Mutational analysis of a nanobody against a Brumimicrobium oceani sorting domain protein

The target was the secretion system C-terminal sorting domain-containing protein of Brumimicrobium oceani.

Target sequence: MNEDLQIKLIPNPNSGNFIFEINQANPKGSLYVYGVDGKLYYEQFVNQTQTRLDISLRNDLYLAVYKTHTEMQTTKLIIN

Starting nanobody, numbered sequentially: EVQLVESGGGLVQAGGSLRLSCVASGIDVGIGMHAWYRQPPGNERDWVATILDDDLVYADSVKGRFTVSRDNAKNTLYLQMNSLEPEDTATYYCWDNLHQIWGQGTLVTVSS

Modelled complex:
Amino acid sequence: MNEDLQIKLIPNPNSGNFIFEINQANPKGSLYVYGVDGKLYYEQFVNQTQTRLDISLRNDLYLAVYKTHTEMQTTKLIIN
Amino acid sequence: EVQLVESGGGLVQAGGSLRLSCVASGIDVGIGMHAWYRQPPGNERDWVATILDDDLVYADSVKGRFTVSRDNAKNTLYLQMNSLEPEDTATYYCWDNLHQIWGQGTLVTVSS
């Protein structure tokens, strides 16, 4: 039985150092980070329920998008 | 079916105003990131403005002149363009990040 996909960034806002958390037991998907200008600034395959990230991006508002074969979820990423 | 349809373009004199609309089908304009781009004749598509939740962000060239907004009840994005300049002449597109789709575009011509 599948739960609805949920994602979290911990903490948010952050400095580019945060935990990406997924409520799926065996995640197989990709995390994408888009700027407000629509450009893709970061992407990574994700296979853990909690993944620590340390990304080097300017202080700004971003959109984090997590996609699997069948599902997609988004959340705001605030780097300050 | 997922679709974006722009309208409201036309010919306008410098200093004038236009309001563009982008009507969405199969997408919720209240979810995710949406943007306006423009493609001047013979040039690449340039970013104009973005709406993400309550955050509105503009390219420097349009700050103070353009305003992006949405009407969730009509599932429509708007671009209000004021103090238009000939350099604003372009085909304007709306874009949905989640589905990576563009509208067909609406032509804006600003004459001097």
């Amino acid at each position: 039985m599948n739960e609805d996909l949920q994602i979290k960034l911990i903490p948010n806002p952050n400095s580019g150092n945060f935990i990406f958390e997924i409520n799926q037991a065996n995640p197989k998907g990709s995390l994408y980070v888009y700027g407000v200008d629509g450009k893709l600034y970061y992407e990574q395959f994700v296979n853990q329920t909690q993944t620590r990230l340390d990304i080097s991006l300017r202080n700004d508002l971003y959109l984090a998008v997590y996609k699997t074969h069948t599902e997609m979820q988004t959340t705001k990423l605030i780097i300050n | 079916e997922v679709q974006l349809v722009e309208s409201g373009g036309g010919l306008v004199q410098a200093g004038g105003s236009l309001r563009l609309s982008c009507v969405a089908s199969g997408i919720d304009v209240g979810i995710g990131m949406h943007a306006w781009y423009r493609q001047p004749p013979g040039n690449e598509r340039d970013w104009v403005a973005t709406i993400l939740d309550d955050d509105l962000v503009y390219a420097d060239s349009v700050k103070g002149r353009f305003t992006v907004s949405r009407d969730n009840a009509k599932n429509t994005l708007y671009l209000q363009m004021n103090s238009l300049e000939p350099e604003d002449t372009a085909t304007y597109y709306c874009w949905d990040n989640l589905h990576q789709i563009w509208g067909q575009g609406t032509l804006v011509t600003v004459s001097s």

All structures and binding changes described here were computed rather than measured.

Round 1 introduced D53->E/H99->K into the nanobody and was predicted to be beneficial. In CDR2, E53 packed against target K76 and formed a salt bridge with it, as D53 had. Position 99 in CDR3 made no stable contact in either form. The longer acid may have reached the lysine more comfortably, but the unchanged contacts did not explain the gain. Both mutations were carried forward in the parent sequence.

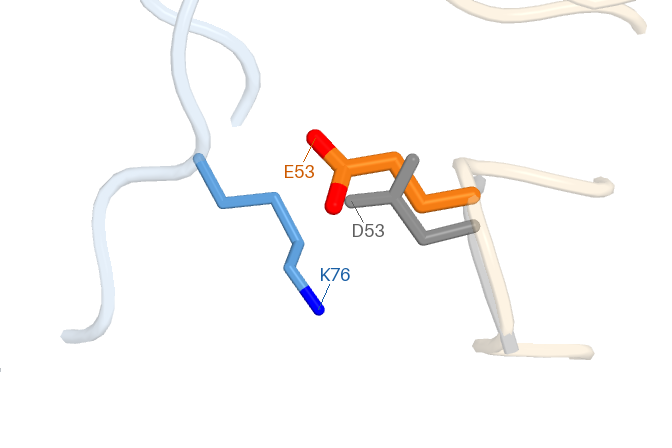
D53->E beside target K76, with the old side chain in gray, the new one in orange and target residues in blue. Throughout, dashed lines are the polar contacts of just the one model drawn; only those that persist from model to model count as bonds in the text.

In round 2, I31->T/L52->I/N97->L was predicted to be neutral. CDR1 residue 31 remained without a steady contact, I52 in CDR2 lay against target L61, L63 and K76 as the leucine had, and L97 in CDR3 kept the packing on target Y34. These conserved contacts were consistent with the result, and the parent sequence stood.

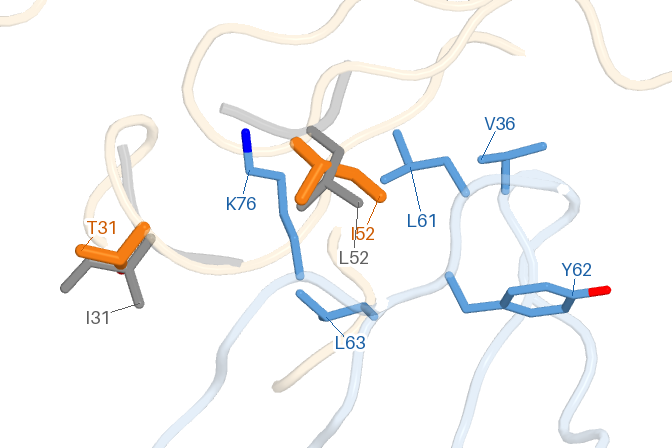
L52->I and I31->T with target V36, L61, Y62, L63 and K76.

T50->F/L98->Y, in round 3, was strongly disfavored by the calculation, which gave no reliable binding arrangement. In the parent sequence, T50 of CDR2 packed on target V36 and hydrogen-bonded to its backbone, while L98 of CDR3 rested on target V65, M72 and T74. Phenylalanine has no hydroxyl for such a bond, and either ring might have crowded its site.

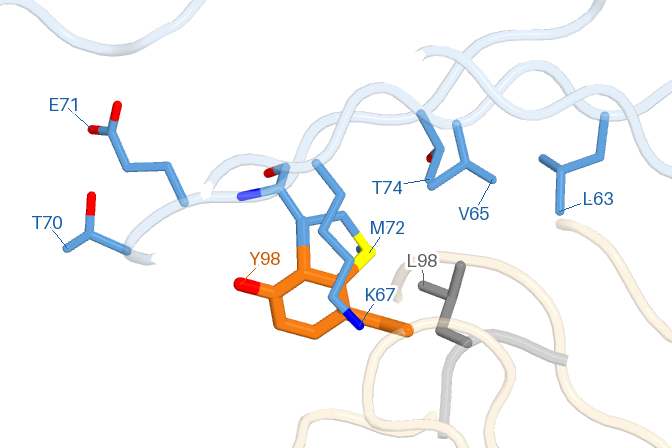
L98->Y with nearby target residues including V65, M72 and T74.

Round 4 tested I31->T/D55->M, which was expected to reduce affinity sharply. The variant could not be placed on the target with confidence. D55 in CDR2 had touched target L61 and formed a salt bridge with K76, a pairing unavailable to methionine. Because I31->T had been part of a neutral set, the lost charge was a possible cause, although the mutations were not separated.

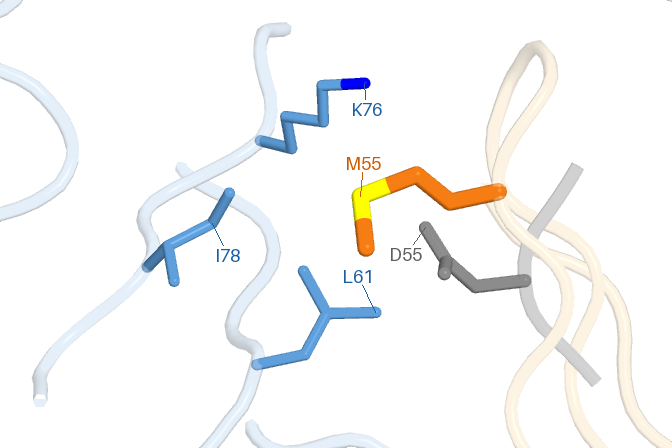
D55->M with target L61, K76 and I78.

With E53->W/V57->I/N97->F in round 5, the modelled interface deteriorated. W53 spread over target L63, T74, T75 and K76 but gave up the salt bridge. I57 in CDR2 added target L61 to its V36 contact, and F97 reached beyond Y34 to L63 and V65. Meanwhile, nanobody M33, L52 and L98 lost contact with target G35, L61 and V65, respectively, suggesting that the larger side chains displaced existing packing.

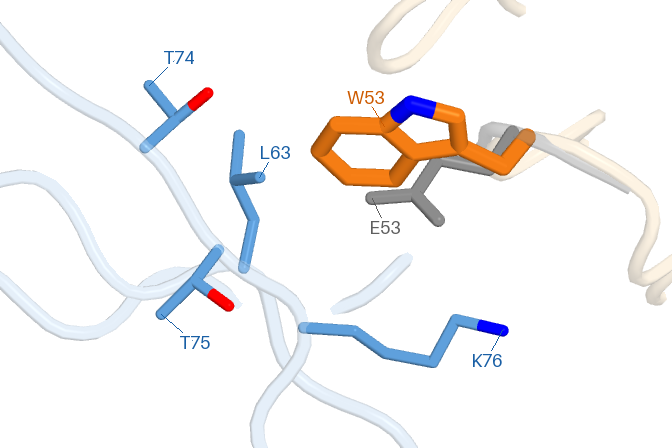
E53->W with target L63, T74, T75 and K76.

The round 6 variant, T50->I/V57->L, was far inferior by the score and had no dependable modelled complex. Both original CDR2 residues had packed on target V36. Isoleucine kept threonine's branching but not its hydroxyl, and leucine added bulk beside the same valine, so a lost hydrogen bond or crowding could have been responsible.

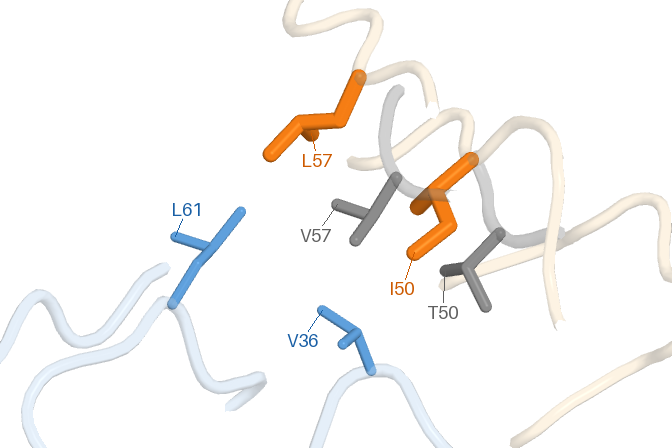
T50->I and V57->L with target V36 and L61.

Round 7 combined G32->N/N97->F and was predicted to be deleterious. CDR1 residue 32 only grazed target T74, before and after. F97 again extended from target Y34 to L63 and V65, while nanobody M33 lost target G35 and L98 lost V65 and T74. The G35 and V65 losses repeated those of round 5, suggesting that the ring competed with its neighbors for this surface.

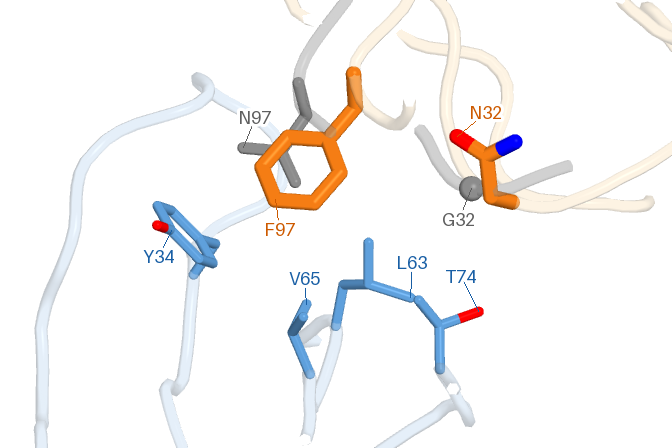
N97->F and G32->N with target Y34, L63, V65 and T74.

In round 8, D55->Y/L98->Q was expected to reduce affinity greatly, and no trustworthy placement emerged. Tyrosine removed the charge that had paired with target K76. Glutamine put a polar amide where leucine had covered the largely nonpolar patch of target V65, M72 and T74. Either change could have contributed.

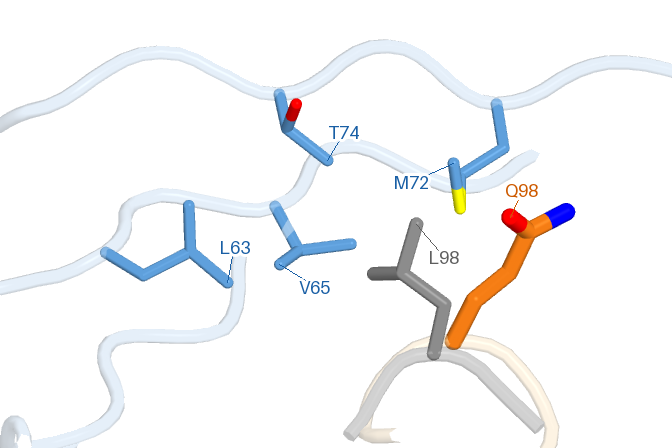
L98->Q with target L63, V65, M72 and T74.

With L52->I/D55->M/L56->T in round 9, the modelled interface improved. I52 added target Y62 to the leucine's contacts. M55 gave up the salt bridge but packed on target L61, K76 and I78, a surface suited to a flexible nonpolar chain, while CDR2 residue 56 still had no steady contact. Nanobody E53 gained a hydrogen bond to the K76 backbone and V57 reached L61, although framework W47 lost its packing on target D37. Since D55->M had also appeared in round 4, losing that salt bridge was not in itself prohibitive, and the effect apparently depended on the accompanying mutations. All three entered the parent sequence.

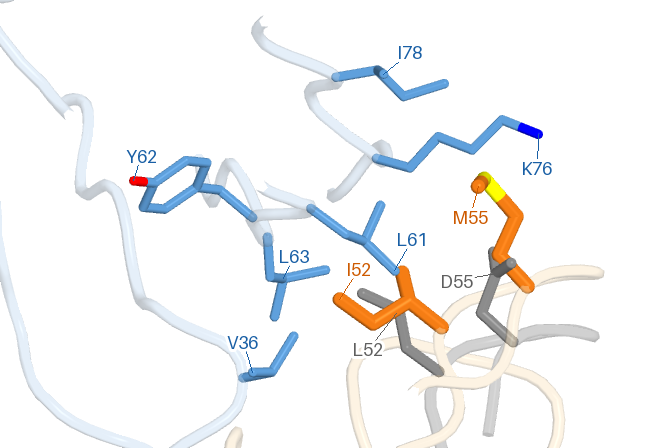
L52->I and D55->M with target residues including L61, Y62, L63, K76 and I78.

Round 10, T50->V/L98->V, was predicted to be highly deleterious and left the binding mode unresolved. Valine nearly matches threonine in size, so at position 50 the missing hydroxyl for bonding to target V36 was a likelier problem than bulk. At position 98, it may have been too short to span target V65, M72 and T74.

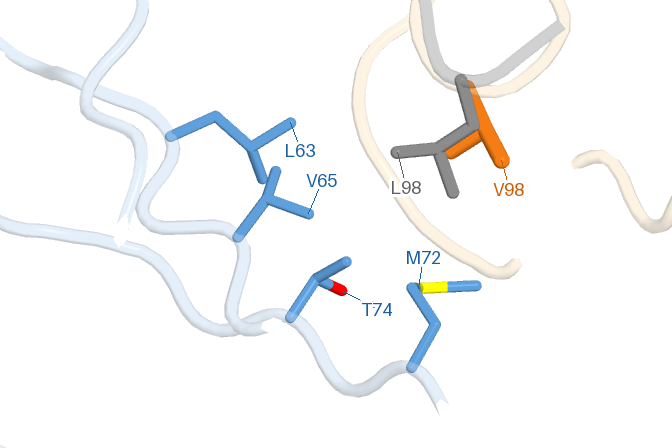
L98->V, overlaid on the parent sequence's pose, with target L63, V65, M72 and T74.

The calculation heavily disfavored I52->V/E53->S in round 11, returning no credible complex. I52 had packed on target L61, Y62, L63 and K76, and E53 had engaged K76 through packing, a salt bridge and a backbone hydrogen bond. Shortening both side chains and removing the charge probably weakened this cluster.

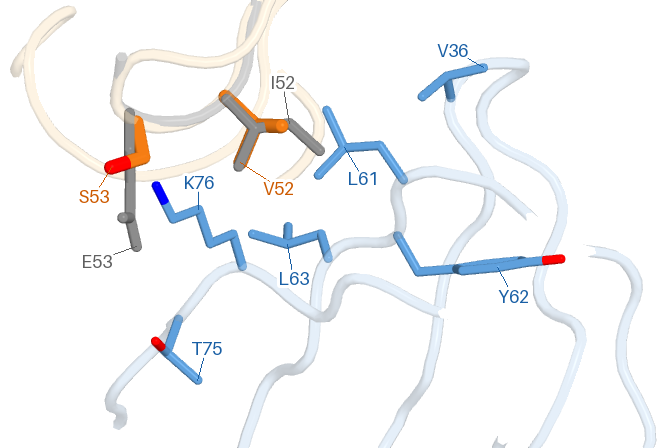
I52->V and E53->S, overlaid on the parent sequence's pose, with target residues including L61, L63 and K76.

Round 12 introduced I31->F/D54->E, which was expected to enhance affinity. Whereas I31 had only brushed target T74, F31 lay across M72, Q73 and T74. In CDR2, E54 maintained the salt bridge that D54 made with target K76 in the parent sequence. The ring's broader coverage of the target strand was a plausible source of the gain, though the longer acid may also have helped. Both mutations were retained.

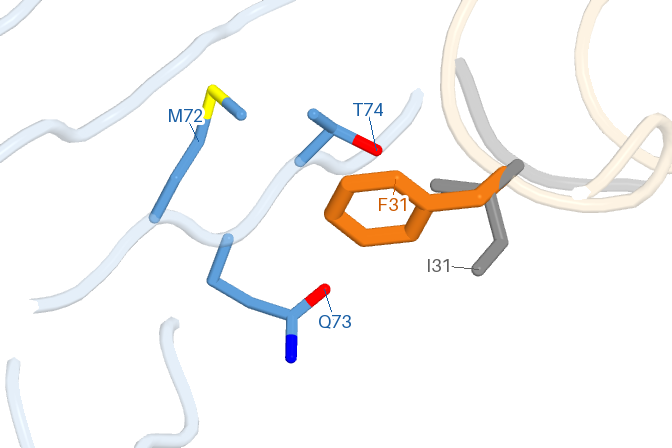
I31->F with target M72, Q73 and T74.

In round 13, the double reversion F31->I/M55->D was inferior by the score. I31 fell back to a marginal contact with target T74. D55 recovered its salt bridge to target K76 and kept L61, but lost I78. With nanobody E53 and E54 already near that lysine, another acid apparently did not make up for the packing surrendered at the two sites.

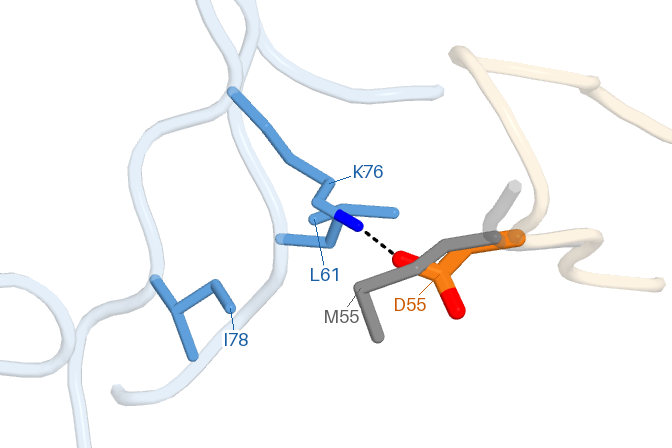
M55->D with target L61, K76 and I78.

F31->L/M33->L/I52->L, in round 14, was expected to reduce affinity substantially, and its position on the target was uncertain. F31 had covered target M72 to T74, M33 in CDR1 had packed on G35 and L63, and I52 on L61, L63 and K76. All the replacements were nonpolar, which pointed to shape. Leucine had been accommodated at position 52 earlier, making the lost ring or the branched replacement for methionine more suspect.

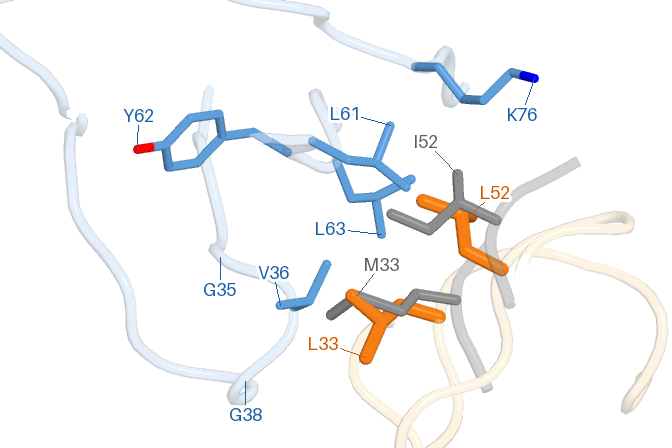
I52->L and M33->L with target residues including G35, L61, L63 and K76.

The round 15 pair, G32->T/V57->M, was far inferior by the score, with no well-defined complex. G32 had lightly touched target L63 and T74, and V57 had packed on V36. Threonine may have restricted a loop conformation open to glycine, or methionine may have been too long for the space beside V36.

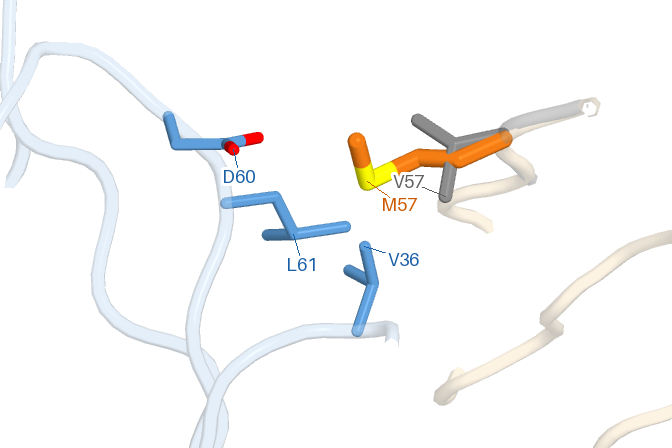
V57->M, overlaid on the parent sequence's pose, with target V36, D60 and L61.

With T50->M/E54->Q/M55->D in round 16, the modelled interface deteriorated markedly. M50 packed on target V36 and L61 but lacked the backbone hydrogen bond. Q54 lost the salt bridge to target K76 and had no stable contact. D55 paired with K76 but left L61 and I78, and nanobody E53 lost its bond to the K76 backbone. The new contacts apparently could not offset these combined losses.

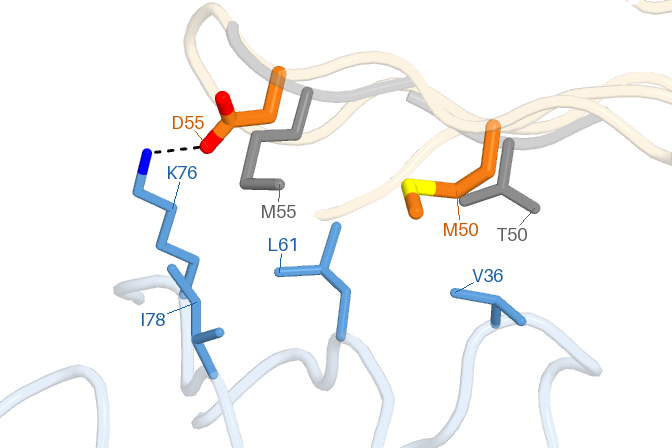
M55->D and T50->M with target V36, L61, K76 and I78.

The best design overall was that of round 12, carrying I31->F/L52->I/D53->E/D54->E/D55->M/L56->T/H99->K. It was far superior to the starting nanobody by the score, and its interface was predicted with confidence.

Final sequence: EVQLVESGGGLVQAGGSLRLSCVASGIDVGFGMHAWYRQPPGNERDWVATIIEEMTVYADSVKGRFTVSRDNAKNTLYLQMNSLEPEDTATYYCWDNLKQIWGQGTLVTVSS

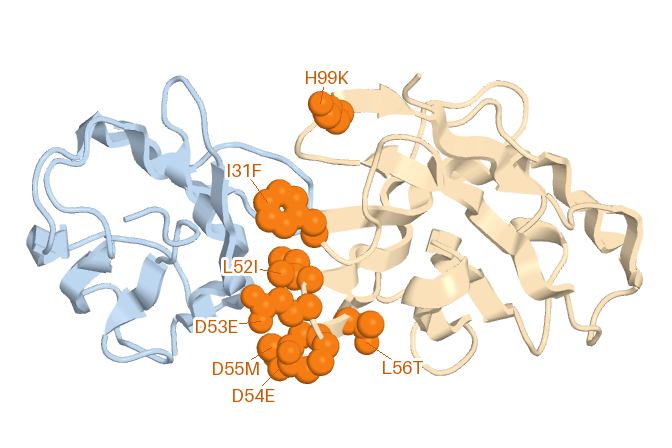
The final complex, with the target in pale blue, the nanobody in pale orange and side chains that differ from the start as orange spheres.

Because mutations were always combined, individual preferences remained inferences. The predictions favored a binder that gripped the target's G35 to G38 loop through backbone hydrogen bonds from T50 and framework Y37 and W47, supported by packing from M33, V57 and W95. On the target strands, they favored an aromatic ring at nanobody position 31 over M72 to T74, leucine at 98 on V65, M72 and T74, isoleucine or leucine at 52 on L61 and L63, and a modest side chain at 97 against Y34. Target K76 was best served by acids at 53 and 54, with methionine at 55 reaching L61 and I78 in the final CDR2 context. The calculation disfavored variants that replaced T50 or L98, enlarged G32 or V57, removed the charge at 53 or 54, or placed phenylalanine at 97. Added bulk appeared useful where it covered free target surface without displacing existing contacts.